# Nanobody mutations against a phage major tail protein

The target is a phi13 family phage major tail protein from Clostridium.

Target sequence: MAEARKKQGCRSCMVAFWNEEGTEFLAPEPIKDLEELQYQYTYAEGNNYADNVQNIYVKKPTGANITLTFSDIKSKLAAKMLGKKNKKGGTTTNVKDQPPRVAILFQETYSDGSYENKVFYNVKLSMDENSNKTAGENIEFTSKTITGRALPFSNGTVDGDIDFSLDSADPDVDTNKLQKFFEKVRFLDEEVA

Starting nanobody, numbered sequentially rather than by an antibody scheme: QVQLVETGGGLVQPGGSLRLSCTASGFSINYGSMNWVRQAPGKGLEWLSRIGSMMGITKYADSVKGRFTISRDNAKNTLYLQMNSLQPDDTAVYFCARVEYDFNKKRLAVDSWGQGTQVTVSS

Modelled complex:
């Protein structure tokens, strides 16, 4: 019978910024030169109970940690994602740099050829100062890592959503929304023709 | 149950070529950054090359750029390192390694190592 499918990686990663008024997402833009995207959900945890108690408590999701790993960070887009000024290839690090709120869209692929299109709605990103080091090894990798948190998002359409995803393997999936997922930031209750 | 096994090492003359293989089990070779690393006698670990999980972007250390080529075969779940124009100072134990961001330690970390394969370049 069918084996449990295994993750093979992420692709098609895009970022969407807000308009100047802060009222809607702009069209997603591709993030180029991205080597890897990883994420890990986080949970509200005073309930991160000592061993045995973990078997009887309820975890509440609070967000997700996200990492984007690049070979190098040189684009105007990367500077914009970090809230940095960029002009003619020049970039500054300023004490008042404030990363904008962004949505991160991507596709997660699986061993059986299925995929999951996903968006984290409310992400703030920052440069990871430890990105060139490995834990416990005396090896330096030249990768650059941008890290961030995806937090709950609310607007007139959603209330408290951290993410939204559509799974191509779900027989009930909204195929129009799945196929048009990367054209704009999508929502669960949105109708798509 | 994650396992990486290197093969293809051996003795080769200066100027020669070898192709190393690293077969993975317990995970897809497309998941995580796959790397080649070597350790010459009496020396520390030296990173050589990686291939990324997203678009297959490859990177090389300056010491091997132009001579070594990293690649993978997804159907065989195998990583390769083609080594050309080998010199005596390429003598080392060669390892493949999976590198991922460790959310607990908040840094890149080697998640899995192979046992290594010996390459010896001598006349």
């Amino acid at each position: 019978m069918a084996e449990a499918r295994k993750k093979q990686g992420c692709r098609s990663c895009m970022v969407a910024f807000w308009n100047e008024e802060g009222t809607e997402f702009l069209a997603p833009e591709p993030i180029k030169d991205l080597e890897e995207l990883q994420y890990q959900y986080t949970y509200a945890e005073g309930n991160n109970y000592a061993d045995n108690v973990q078997n009887i408590y309820v975890k509440k999701p609070t967000g997700a940690n996200i990492t984007l790993t690049f070979s190098d960070i040189k684009s105007k887009l990367a500077a914009k994602m970090l809230g940095k000024k960029n002009k003619k290839g020049g970039t500054t690090t300023n004490v008042k740099d404030q990363p904008p709120r962004v949505a991160i869209l991507f596709q997660e692929t699986y061993s059986d050829g299925s995929y999951e299109n996903k968006v984290f709605y409310n992400v703030k990103l920052s440069m990871d100062e430890n990105s060139n080091k490995t834990a416990g090894e005396n090896i330096e990798f030249t990768s650059k890592t941008i890290t961030g948190r995806a937090l709950p998002f609310s607007n007139g359409t959603v209330d408290g959503d951290i993410d939204f995803s559509l799974d191509s393997a779900d027989p009930d999936v909204d195929t129009n929304k799945l196929q048009k997922f990367f054209e704009k930031v999508r929502f669960l209750d949105e109708e798509v023709a | 149950q994650v396992q990486l096994v290197e093969t293809g090492g051996g003795l080769v003359q200066p100027g020669g070529s070898l192709r190393l293989s690293c077969t993975a089990s317990g995970f897809s070779i497309n998941y995580g950054s796959m790397n080649w690393v070597r350790q010459a006698p009496g020396k520390g670990l030296e990173w050589l090359s990686r291939i990324g999980s997203m678009m297959g972007i490859t990177k090389y250390a300056d010491s091997v750029k132009g001579r070594f080529t990293i690649s993978r075969d997804n159907a065989k779940n195998t990583l390769y390192l083609q080594m050309n124009s080998l010199q005596p100072d390429d003598t080392a134990v060669y390892f493949c390694a999976r590198v991922e961001y460790d959310f607990n330690k908040k840094r890149l970390a080697v998640d899995s190592w192979g046992q290594g394969t010996q390459v010896t370049v001598s006349s």

All structures and binding outcomes here are computed predictions, not measurements.

Candidate 1. In the binder's CDR3 loop, V110 rests against target E137 and F141. How would V110Y change the interaction? Prediction: It likely wouldn't change its strength. The tyrosine keeps target F141 and trades E137 for T134 and I139, while binder N35 and W47 lose touch with F141, W47 moving to I139. The gains and losses may cancel. The starting design remains the incumbent, the best so far and the base for the next mutation.

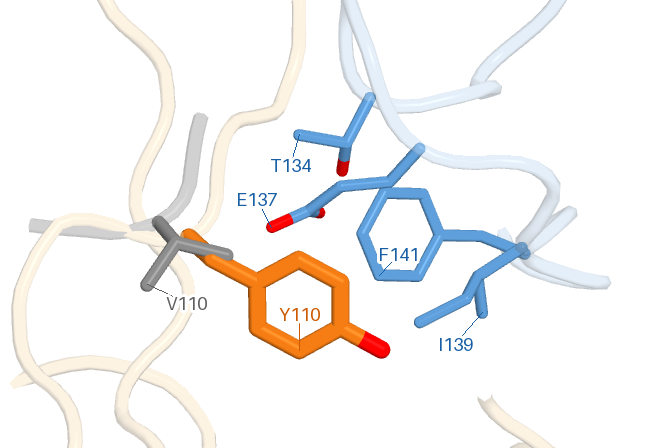
V110Y with target T134, E137, I139 and F141, showing the old side chain in gray, the new one in orange and target residues in blue. Throughout, dashed lines are the polar contacts of just the one model drawn; some don't hold up in repeat predictions, and the text doesn't count them.

Candidate 2. Binder G52, in CDR2, only grazes target E35. Does G52K make this a weaker binder? Prediction: Yes, a far weaker one. The lysine forms salt bridges with target E35 and E36, but binder S53 and M54 lose their backbone hydrogen bonds to E35. Making room for a long side chain probably disturbs the loop, at a cost the charge pairing cannot repay.

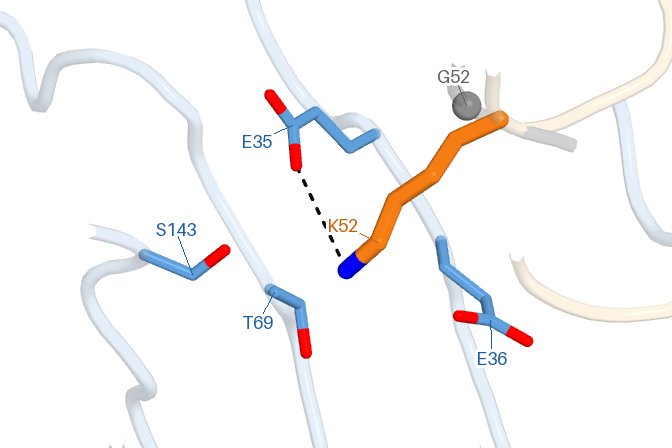
G52K beside target E35, E36, T69 and S143.

Candidate 3. The binder's G32, in CDR1, makes faint contact with target E36. Is it true that G32I binds more poorly than the incumbent? Prediction: Yes, it does. Isoleucine is hardly more engaged with E36 than glycine was. Binder S33 gains a hydrogen bond to that glutamate, while binder R50 loses its packing against target S143. The added bulk may shift the interface without offering much of its own.

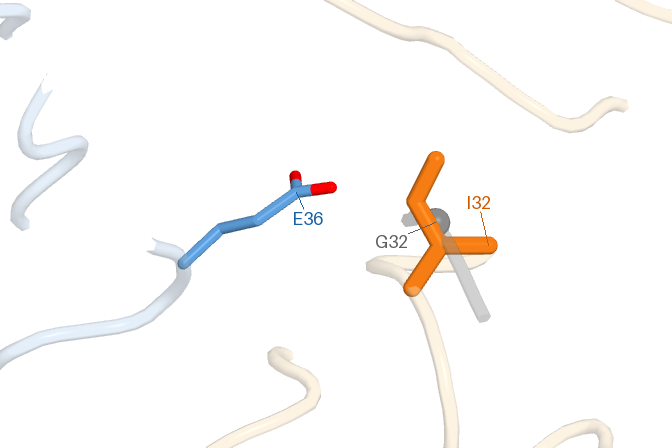
G32I next to target E36.

Candidate 4. Binder F103, in CDR3, lies across the target strand residues Q38, Y39, Q40, N65 and T67. Is F103R better, worse or the same as the incumbent? Prediction: Worse. Arginine touches target N65 and hydrogen bonds to T67 but gives up the stretch from Q38 to Q40. Although this patch is largely polar, a flat ring seems to cover it better than a flexible, charged chain.

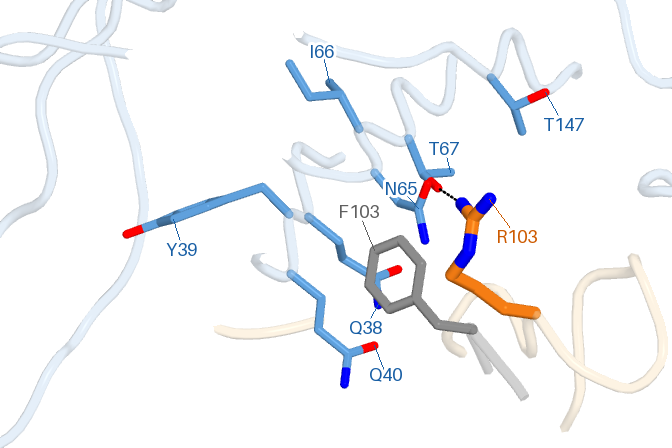
F103R with target Q38, Y39, Q40, N65 and T67.

Candidate 5. R107, in the binder's CDR3, leans on target A135. Compared with the incumbent, does R107L improve binding? Prediction: No, binding is on a par. Leucine meets the same alanine, which suggests that this contact has no need of a positive charge. The incumbent keeps R107.

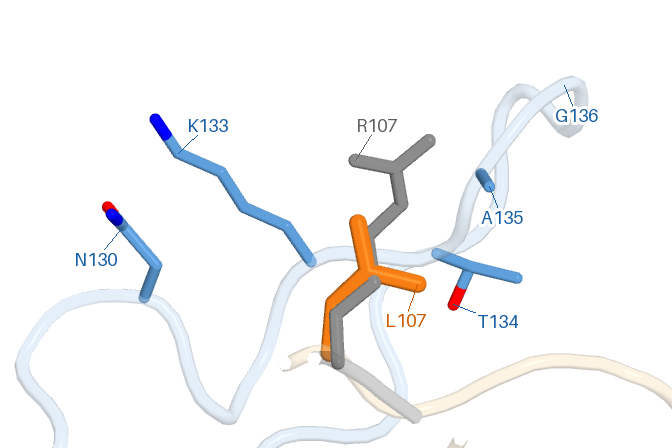
R107L near target K133, T134, A135 and G136.

Candidate 6. Next along CDR3, binder L108 shares a backbone hydrogen bond with target A135. Is L108E likely to make the binder stickier? Prediction: No, likely less sticky. The backbone bond disappears, and the glutamate hydrogen bonds to target S143 while sitting close to target E36. Repulsion between the negative charges, along with the lost backbone pairing, is a plausible cause.

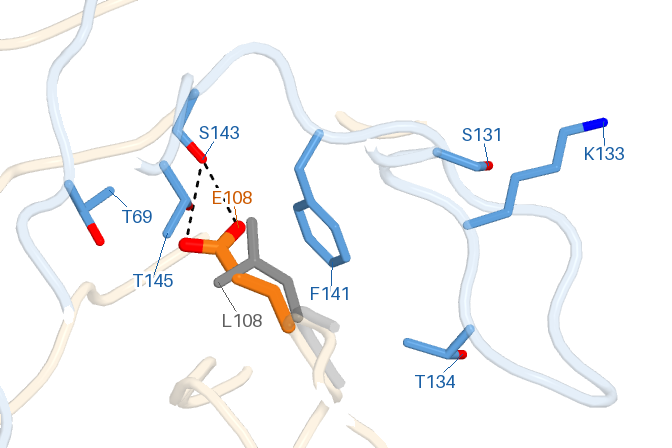
L108E among target T69, S131, T134, F141, S143 and T145.

Candidate 7. Binder Y101, in CDR3, contacts target T67, T145 and T147, hydrogen bonds to D128 and makes a backbone hydrogen bond to Q38. How would Y101L change the interaction? Prediction: It would weaken it greatly. The binder can no longer be placed on the target with confidence, so there are no reliable new contacts to read. Losing the tyrosine's broad ring and hydroxyl may remove an important anchor.

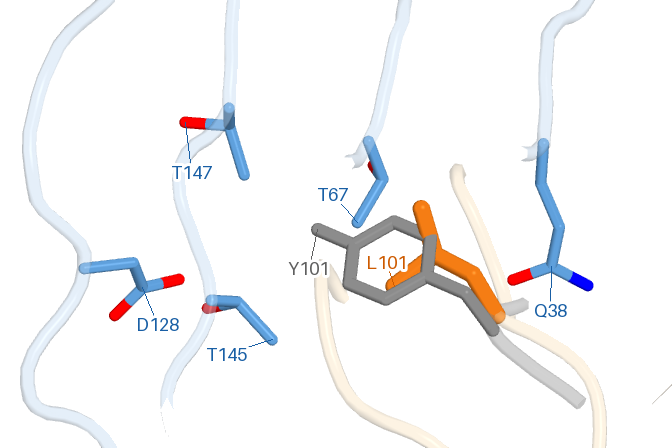
Y101L with target Q38, T67, D128, T145 and T147.

Candidate 8. Binder M54, in CDR2, nestles among target C10, R11, C13 and L34 through L37, pairing its backbone with that of E35. Does M54I make this a weaker binder? Prediction: Not weaker; stronger, in fact. Isoleucine keeps all of these contacts except R11. Its compact, branched shape may fit this partly hydrophobic pocket better, with less flexibility to give up on binding. M54I is carried forward in the new incumbent.

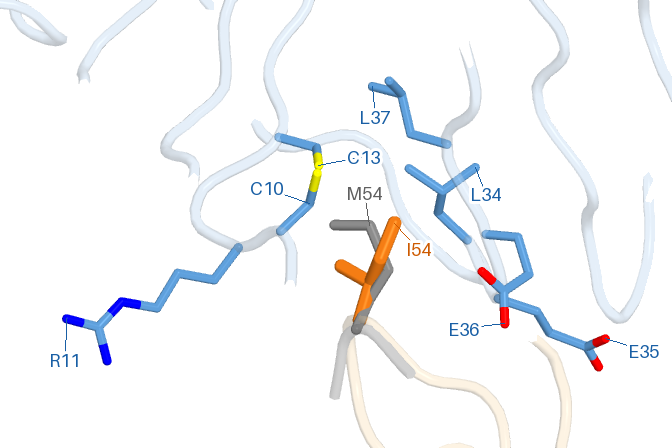
M54I among target C10, R11, C13 and L34 through L37.

Candidate 9. In the incumbent's CDR1, Y31 lies along target K7, Q8 and G9. Would a colleague be right to think Y31L binds more poorly? Prediction: No, it binds more strongly. Leucine touches the same residues, so the contacts alone don't explain the gain. A smaller, nonaromatic side chain may simply settle more easily here. Y31L joins M54I in the incumbent.

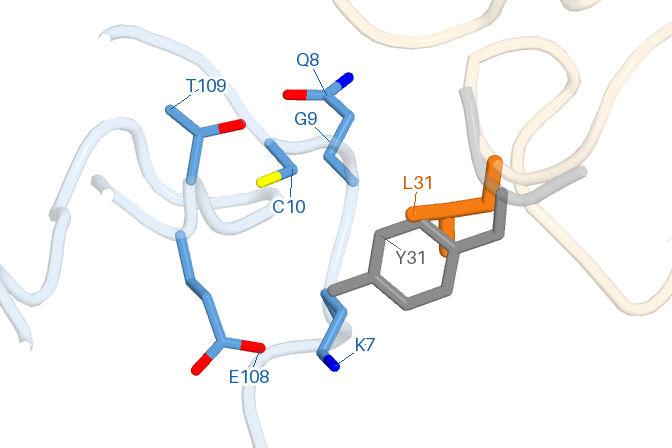
Y31L beside target K7, Q8, G9 and C10.

Candidate 10. Binder E100, in CDR3, holds its negative charge near that of target E36. Is E100L better, worse or the same for binding? Prediction: Better. Leucine fits against target E36 and Q38, and binder L108 picks up a contact with target T69. The likely benefit is that repulsion gives way to packing, since even polar side chains have carbon stems for a leucine to rest on. The incumbent becomes Y31L+M54I+E100L.

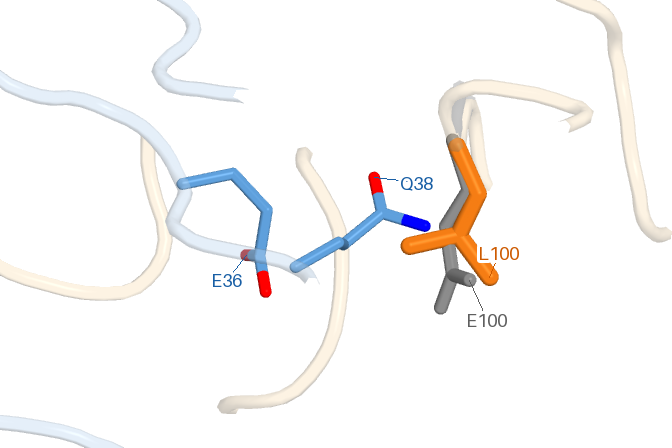
E100L with target E36 and Q38.

Candidate 11. Back in CDR2, binder I54 occupies the pocket formed by target C10, C13 and L34 through L37. Does I54F improve on the incumbent's binding? Prediction: No, binding declines sharply. Phenylalanine also reaches target R11, but the backbone bond to E35 is lost, and binder M55 comes away from target K32, D33 and L34. The ring is probably too bulky to let the loop sit flush.

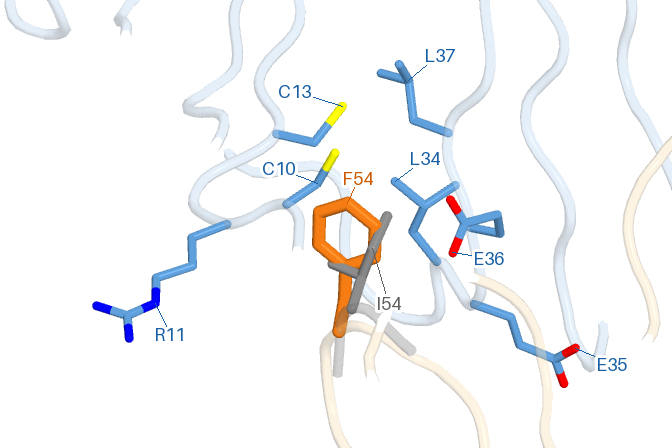
I54F among target C10, R11, C13 and L34 through L37.

Candidate 12. In the current incumbent, CDR3's Y101 covers target T67, T145 and T147 and makes a backbone hydrogen bond to Q38. Is Y101L likely to make this version stickier? Prediction: No, likely less sticky. Leucine retains the Q38 bond and contact with T67 and T145, but not T147. The penalty is milder than in candidate 7, perhaps because the rest of the interface now gives more support, yet the tyrosine's reach still appears useful.

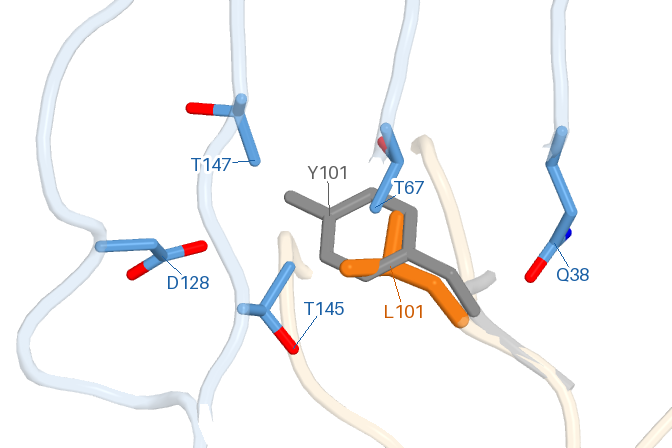
Y101L alongside target Q38, T67, D128, T145 and T147.

Candidate 13. Binder G52 still just brushes target E35 from CDR2. How would G52K change the interaction in this incumbent? Prediction: It would weaken it greatly. Lysine forms a salt bridge with target E35, touches T69 and hydrogen bonds to S143. However, binder R50 loses its packing on E35, and CDR1 contacts around target Q8 and G9 rearrange. As in candidate 2, attractive new contacts seem to come at the price of crowding existing ones.

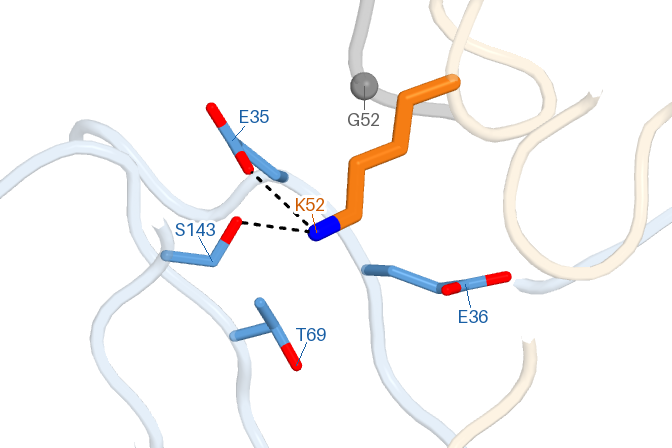
G52K with target E35, E36, T69 and S143.

Candidate 14. Binder K106, in CDR3, has only glancing contact with target D128. Does K106R make this a weaker binder? Prediction: Not weaker, just equivalent. Arginine keeps the positive charge and skims target D128 and N130, probably too lightly to matter. The incumbent is unchanged.

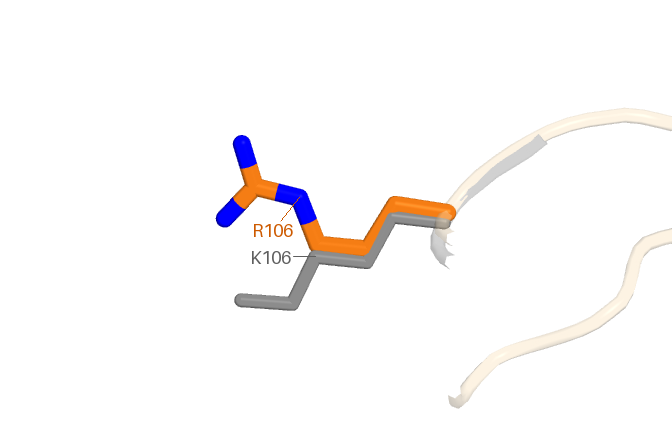
K106R, with no target residue close enough to be drawn.

Candidate 15. G52L puts an uncharged side chain on the binder's CDR2 glycine, which scarcely meets target E35. Is it true that this variant binds more poorly than the incumbent? Prediction: Yes, far more poorly. Leucine presses against E35, while binder R50 loses its packing there and binder M55 parts from target K32 and L34. With lysine and leucine both so costly, the likely problem is size rather than charge.

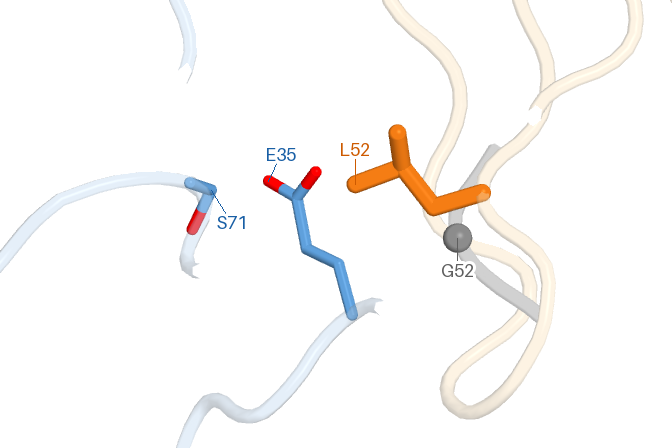
G52L near target E35 and S71.

Candidate 16. K106T shortens and neutralizes the binder's CDR3 lysine, which sits at the edge of contact with target D128. Is it better, worse or the same as the incumbent? Prediction: The same. Threonine also only grazes D128, and a new hydrogen bond from binder R50 to the backbone of target F141 brings no clear benefit. Neither length nor charge seems important at this position, and K106 stays.

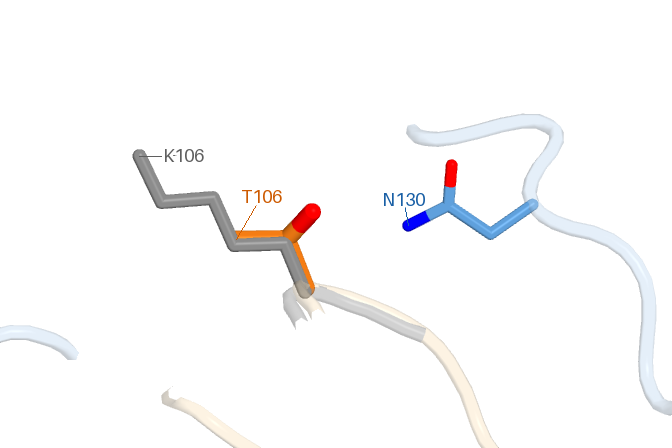
K106T near target N130.

Candidate 17. Binder I54 contacts target C10, C13 and L34 through L37 from CDR2. Compared with the incumbent, does its isomer swap, I54L, improve binding? Prediction: No, binding declines. Leucine keeps the same partners and the backbone bond to target E35, though binder L100 loses contact with target E36. The pocket's contacts don't account for the difference, but isoleucine's branch next to the backbone may give a closer fit.

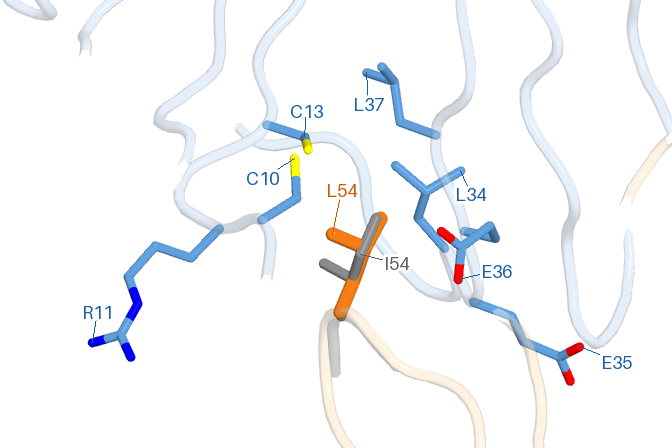
I54L among target C10, R11, C13 and L34 through L37.

Candidate 18. Binder L31, in CDR1, rests on target K7, Q8 and G9. Is L31F likely to make the binder stickier? Prediction: No, likely less sticky. Phenylalanine leaves that stretch for target E36, and binder L100 loses its own contact with E36. Both aromatic residues at position 31 rank below leucine, suggesting that a ring is an awkward fit.

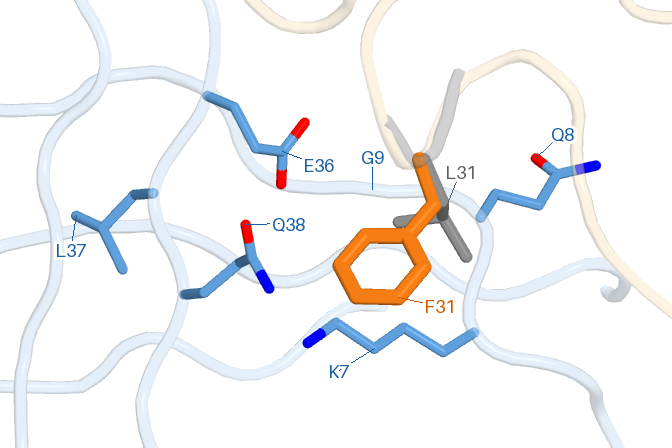
L31F with target K7, Q8, G9, E36, L37 and Q38.

The best design in the series is candidate 10, Y31L+M54I+E100L. It is predicted to bind far better than the start, and its interface is modelled with confidence.

Final sequence: QVQLVETGGGLVQPGGSLRLSCTASGFSINLGSMNWVRQAPGKGLEWLSRIGSIMGITKYADSVKGRFTISRDNAKNTLYLQMNSLQPDDTAVYFCARVLYDFNKKRLAVDSWGQGTQVTVSS

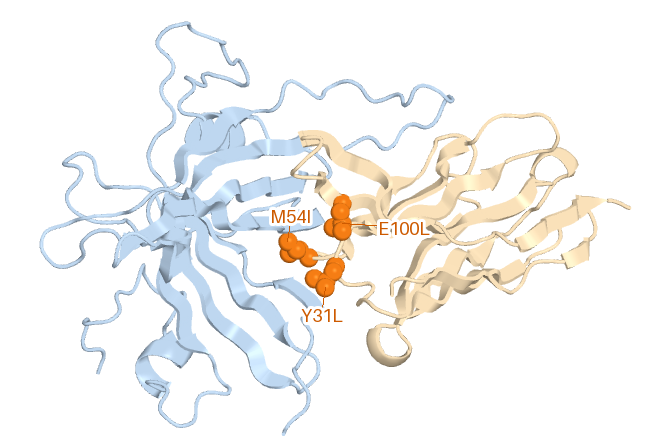
The whole final complex, with the target in pale blue, the binder in pale orange and the side chains of Y31L+M54I+E100L as orange spheres.

What does this target want from a binder? The predictions favor a CDR2 that lies close against the target, with binder residues 53 and 54 pairing backbone to backbone with target E35. Glycine is preferred at binder position 52, apparently to leave room, and isoleucine at 54 suits the pocket by target C10, C13 and L37 better than methionine, leucine or phenylalanine. Leucine is favored at binder position 31, against target K7 to G9, and at position 100, against target E36 and Q38. Across the neighboring strands, the preference is for the broad aromatic rings of binder Y101 and F103.

The modelled interface also includes a salt bridge from binder R50 to target E35, and binder N35, W47, V99 and V110 gathered around target F141. Of these, only V110 is varied, and tyrosine does about as well there. Binder positions 106 and 107 likewise tolerate the mutations tried.

The predictions argue against bulk at binder positions 32 and 52, rings at 31 and 54, and negative charge at 100 or 108, near target E36. They also disfavor buying a new salt bridge at the expense of backbone pairing and close packing that are already in place.